Reshaping a minibinder against a helix-turn-helix regulator

A valine closes the chain of the target, a helix-turn-helix transcriptional regulator from Bryobacteraceae, and lies outside the helices that form the rest of the site. A 79-residue minibinder faced this site with its first and third helices. Every structure and binding effect described here was computed, not measured.

Target sequence: MTAPKQYPGGVKATLDTERTAKILAAVGDPIRLRFVQALLAETEMSSSAAAETLGVSLALLCHHARILVDAGVVGKRKEAQTAYYSLNRKILRDSLKGLV

Starting binder: SPEEEAEMYELLPVLQIALRQAAARARASDSPFAGEHLRTIRRYQREVRRLKREPIVDPNAVFLVIIRRAAFIHRVLHQ

In each round, a script made swaps in the binder that was the current lead.

Round 1 swapped Arg69 to Phe and His74 to Asn. Arg69 had no stable contact, while His74 lay against target Ala21 and Leu24. Predicted affinity rose sharply, and the variant became the current lead. Asn74 rested on target Leu24 and Gly28, while Phe69 made no lasting contact. The smaller amide may have fitted this helix face better, though neither swap was tested alone.

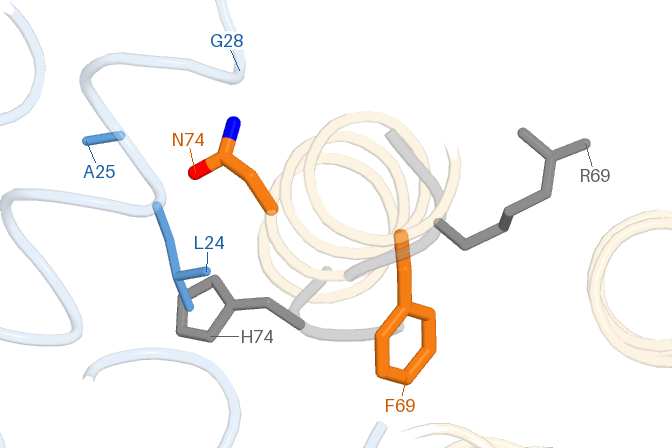
His74 to Asn and Arg69 to Phe with target Leu24, Ala25 and Gly28, showing old side chains in gray, new ones in orange and target residues in blue. In every panel, a dashed line is a polar contact in that particular model; some don't hold up in repeat predictions, and the text doesn't count them.

Round 2 swapped Leu11 to Trp, Pro59 to Phe, Phe63 to Gln and Arg68 to Asn. Leu11 had touched target Arg93 and Lys97, and Phe63 target Leu40, Arg89, Leu92 and Arg93. Pro59 and Arg68 had only grazed the target. Against the current lead, the variant lost heavily on predicted affinity. No reliable pose emerged, perhaps because a polar amide replaced a well-embedded ring.

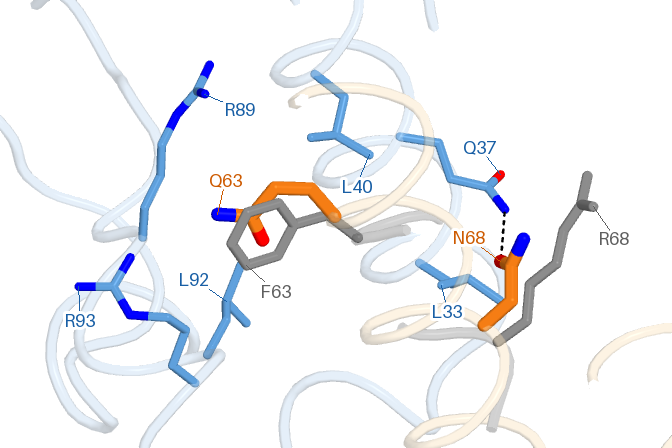
Phe63 to Gln and Arg68 to Asn with target Leu33, Gln37, Leu40, Arg89, Leu92 and Arg93.

Round 3 swapped that same Phe63 to Arg, and Ala70, which brushed target Leu24 and Val27, to Leu. With these introduced, modelled binding was greatly weakened, and the binder could not be placed confidently. A positive charge beside target Arg89 and Arg93 was a plausible cause, as was crowding at position 70.

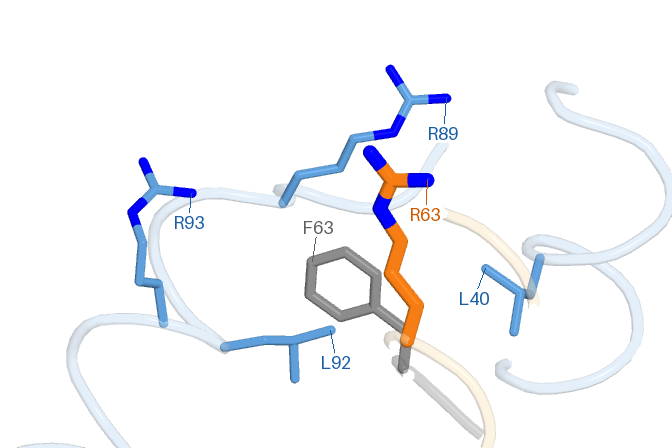
Phe63 to Arg with target Leu40, Arg89, Leu92 and Arg93.

Round 4 swapped Gln21 to Lys, Asn60 to Asp, Leu64 to Phe and Ile73 to Val. Gln21 had skimmed the target's last residues, and Asn60 had hydrogen-bonded to target Arg89 and the Leu40 backbone. Leu64 had touched target Gln37 and Leu40, and Ile73 target Leu24. Predicted affinity went up greatly, and all four swaps were carried forward. Asp60 formed a salt bridge with target Arg89, and Phe64 extended its reach to target Leu33, while Lys21 and Val73 made only faint contact. Charge pairing and wider hydrophobic coverage probably both helped.

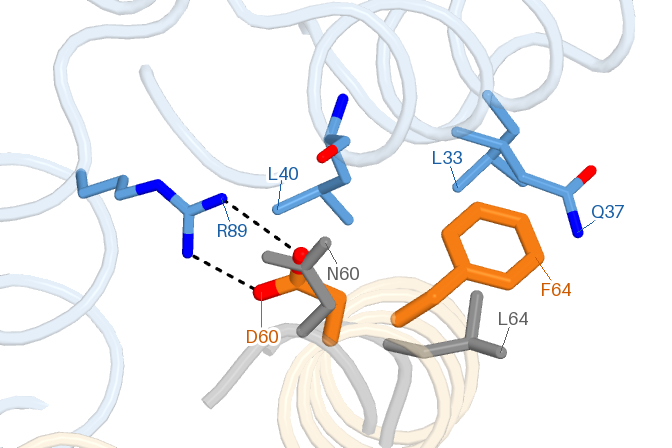
Leu64 to Phe and Asn60 to Asp with target Leu33, Gln37, Leu40 and Arg89.

Round 5 swapped Glu4, marginally touching target Arg89, to Ala, and Tyr9, which had no regular contact, to Arg. The variant won on predicted affinity and became the current lead. Neither new residue engaged the target, but binder Leu11 gained contact with target Arg93, and Val14 and Leu15 with target Leu96. The benefit may have come indirectly, from the first helix settling differently.

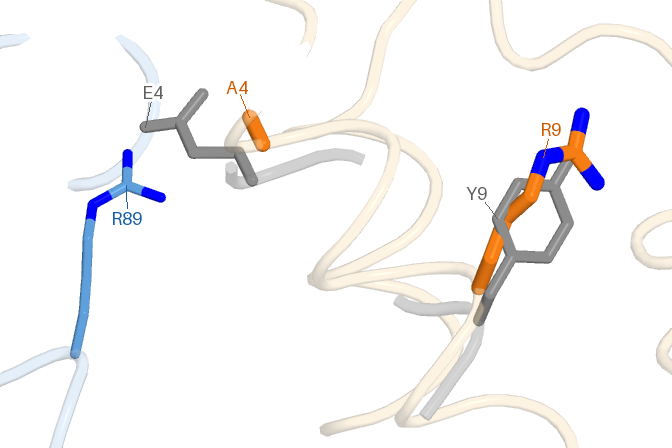
Glu4 to Ala and Tyr9 to Arg with target Arg89.

Round 6 swapped Leu15 to Phe and Ile17 to Glu. They had rested on target Leu96 and Val100, respectively. Modelled binding was much weakened. Phe15 moved to target Leu99, binder Val14 lost target Leu96, and Glu17 remained against Val100. The ring may have disturbed the packing, and a carboxylate is a poor partner for valine.

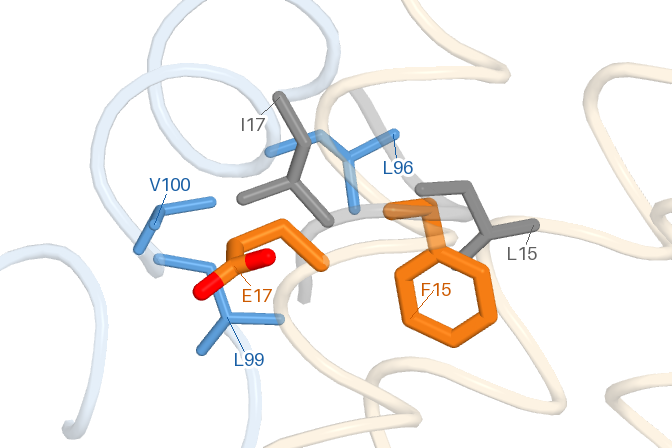
Leu15 to Phe and Ile17 to Glu with target Leu96, Leu99 and Val100.

Round 7 swapped Glu7 to Arg, Ala18 to Val, Asn74 to Asp and His78 to Thr. Glu7 had formed a salt bridge with target Arg93, and Ala18 had touched target Leu99. Asn74 now hydrogen-bonded to the backbone of target Ala21, which His78 brushed. Predicted affinity fell steeply, with no trustworthy pose. Reversing the charge that faced Arg93 was one suspect, and losing the hydrogen-bond donor at position 74 another.

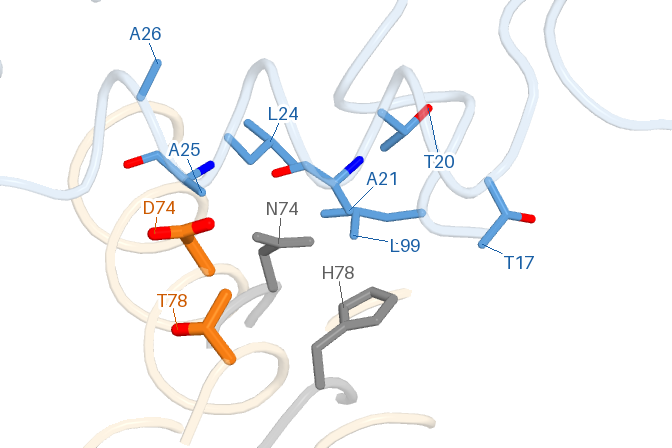
Asn74 to Asp and His78 to Thr, overlaid on the earlier pose, with target Thr17, Thr20, Ala21, Leu24, Ala25, Ala26 and Leu99.

Round 8 swapped Asp60 to Leu, Phe64 to Leu, Ile66 to Leu and Arg75 to Asn. Asp60 had paired with target Arg89, Phe64 had covered target Leu33, Gln37 and Leu40, Ile66 had met target Leu96, and Arg75 had grazed target Gly28. The variant lost badly on predicted affinity, and its placement was uncertain. Leucine cannot form a salt bridge, which probably contributed.

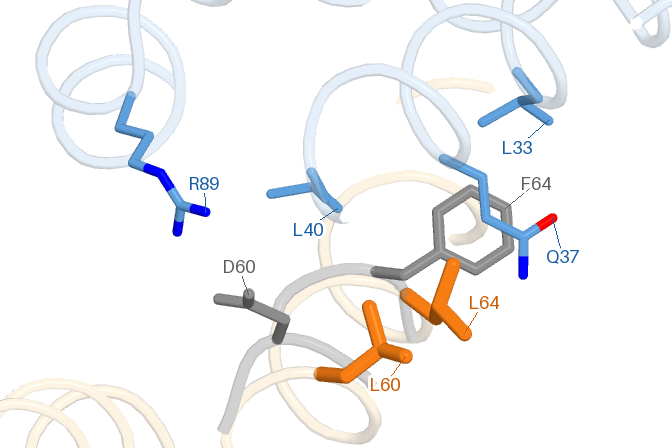
Asp60 to Leu and Phe64 to Leu, overlaid on the earlier pose, with target Leu33, Gln37, Leu40 and Arg89.

Round 9 swapped Glu7 to Met, Leu15 to Gln, Phe64 to Leu and Arg75 to His. The old residues had met target Arg93, Leu96, the patch around Leu40 and, faintly, Gly28, in that order. Modelled binding became far weaker. Met7 still touched Arg93 but without the salt bridge, and Gln15 and His75 lost contact. Leu64 kept the ring's partners, so the clearer damage seemed to lie in the first helix.

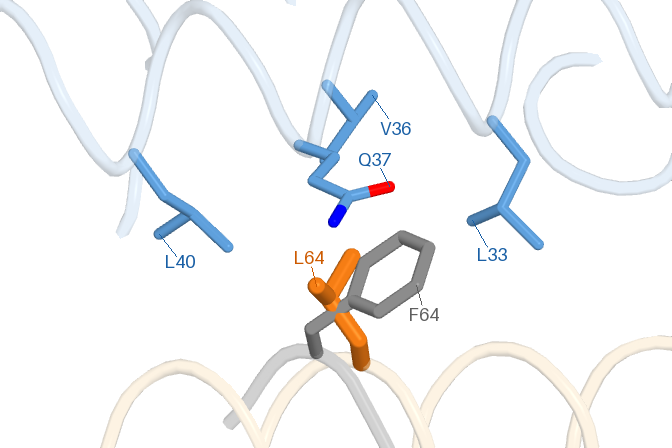
Phe64 to Leu with target Leu33, Val36, Gln37 and Leu40.

Round 10 swapped Glu7, the partner of target Arg93, to Gln, and Phe64, on the target's Leu40 patch, to His. Predicted affinity dropped sharply, and no dependable pose was found. Both swaps roughly preserved shape, suggesting that negative charge, hydrophobicity or both mattered.

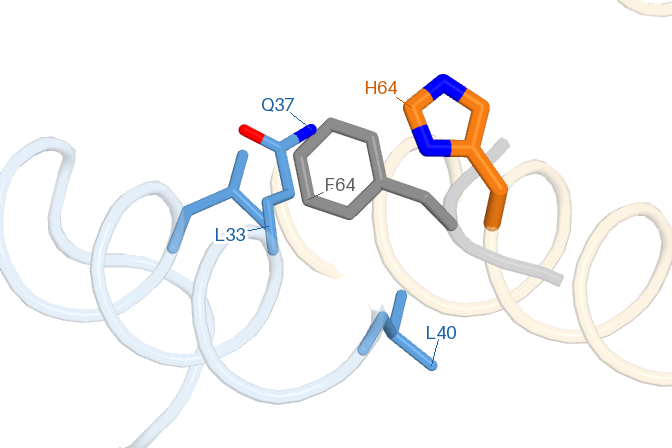
Phe64 to His with target Leu33, Gln37 and Leu40.

Round 11 swapped Val14 to Ile, Lys21 to Arg, Ala70 to Ile and Ala71 to Asn. Val14 had touched target Leu96, Lys97 and Val100, and Lys21 had by now hydrogen-bonded to the target's Leu99 backbone. Ala70 had sat on target Leu24, which Ala71 brushed. Against the current lead, the variant lost by a wide margin on predicted affinity. The pose shifted, the backbone bond vanished, and binder Phe63 left target Arg89 and Arg93. Larger side chains may have pushed the binder out of place.

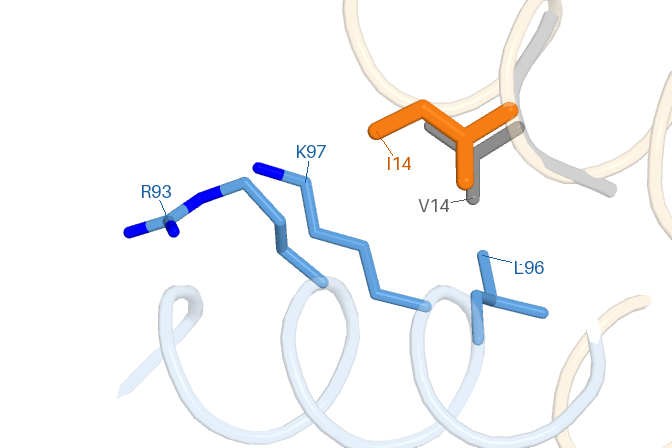
Val14 to Ile, with the old binder overlaid on the new pose, beside target Arg93, Leu96 and Lys97.

Round 12 swapped Leu15, on target Leu96, to Tyr, and Asp60, paired with target Arg89, to Ser. Modelled binding was greatly weakened. Tyr15 hydrogen-bonded to the Leu96 backbone and reached target Leu99, but binder Leu11 and Val14 lost contacts, and Ser60 only skimmed Arg89. The new bond apparently could not offset the lost salt bridge and disturbed packing.

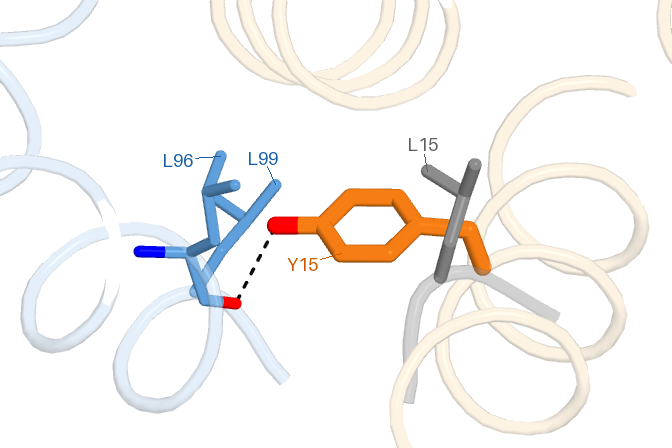
Leu15 to Tyr with target Leu96 and Leu99.

Round 13 swapped Phe63 to Met, Phe64 to Leu, Arg68 to Gly and Leu77 to Gln. Both rings had flanked target Leu40, Arg68 had touched target Leu33, and Leu77 had grazed target Leu99. Predicted affinity went far down. Met63 lacked the contacts with target Arg89 and Arg93, Leu64 fell short of Leu33, and Gly68 and Gln77 had no lasting partners. Flexible chains probably covered this surface less well than rings, and glycine may have loosened the helix.

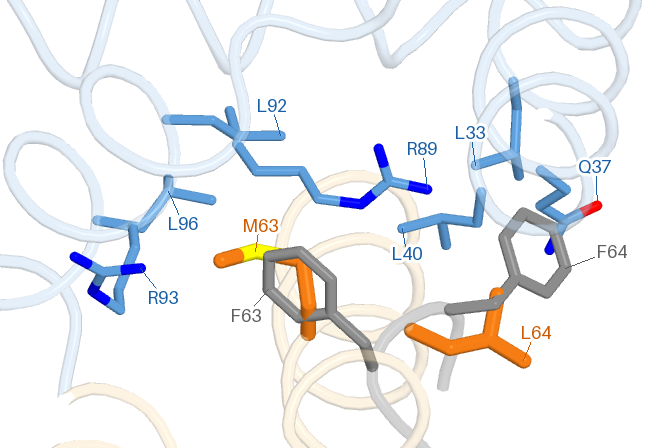
Phe63 to Met and Phe64 to Leu with target Leu33, Gln37, Leu40, Arg89, Leu92, Arg93 and Leu96.

Round 14 swapped Lys21 to Tyr and Asn74 to Ile. They had hydrogen-bonded to the backbone of target Leu99 and Ala21, respectively. The variant lost to the current lead on predicted affinity. Ile74 nestled against target Ala21, Leu24 and Leu99, while Tyr21 just reached target Val100. The extra hydrophobic contact seemingly did not repay the missing backbone bonds.

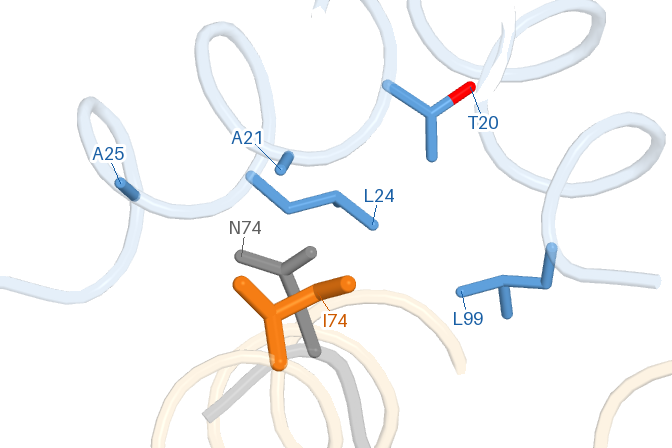
Asn74 to Ile with target Thr20, Ala21, Leu24, Ala25 and Leu99.

Round 15 swapped Phe64, spanning target Leu33, Gln37 and Leu40, to Leu, and Ala70, on target Leu24, to Gly. Modelled binding was much weakened. The binder changed position, Leu64 missed Leu33, and Gly70 hardly met Leu24. Trimming both side chains may have left the third helix poorly seated.

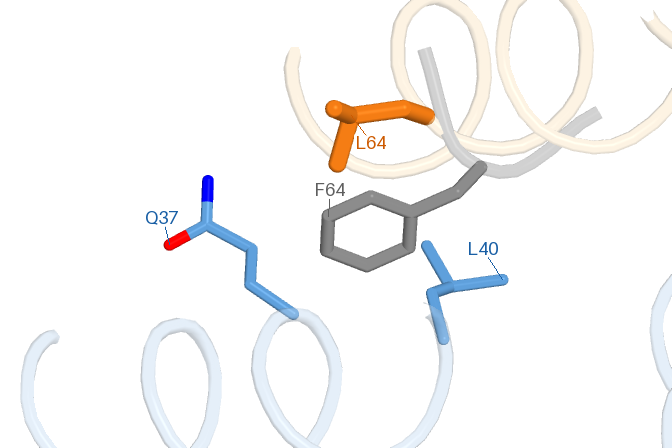
Phe64 to Leu, with the old binder overlaid on the new pose, beside target Gln37 and Leu40.

Round 16 swapped Val14, against target Leu96, Lys97 and Val100, to Ile, and Asn74, bonded to the target's Ala21 backbone, to Tyr. Predicted affinity went down. Ile14 lost Leu96, and Tyr74 lay on target Ala21 and Leu24 without the hydrogen bond. Added bulk again appeared to be a poor substitute for a close fit.

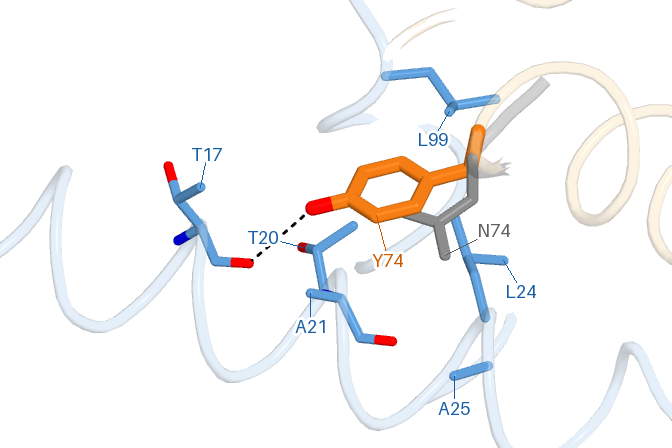
Asn74 to Tyr with target Thr17, Thr20, Ala21, Leu24, Ala25 and Leu99.

The best design overall came from round 5 and carried the swaps of rounds 1, 4 and 5. It had a confidently modelled interface and far better predicted binding than the start.

Final binder: SPEAEAEMRELLPVLQIALRKAAARARASDSPFAGEHLRTIRRYQREVRRLKREPIVDPDAVFFVIIRFAAFVNRVLHQ

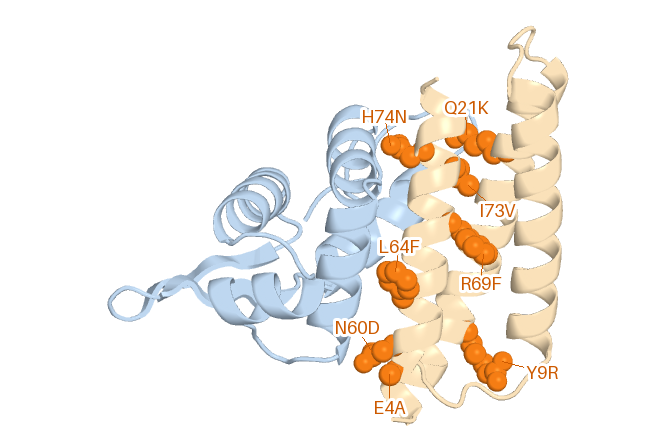
The final complex, with the target in pale blue, the binder in pale orange and side chains changed from the start as orange spheres.

Because swaps always came in groups, the preference at any single position remained an inference. The predictions favored acidic binder residues facing the target's arginines, Glu7 at Arg93 and Asp60 at Arg89. They favored phenylalanines at binder positions 63 and 64, covering target Leu40 and its neighbors, with Ile67 against target Val27 and Leu92. Along the target's last stretch, from Leu96 to Val100, they favored modest aliphatic side chains: binder Leu11, Val14, Leu15, Ile17 and Ala18. Binder Ala70 suited the spot on target Leu24, while Lys21 and Asn74 supplied hydrogen bonds to the target backbone. The predictions argued against neutralizing or reversing either acid, replacing either ring, enlarging positions 14 and 15, making position 70 larger or smaller, and trading those backbone bonds for hydrophobic bulk.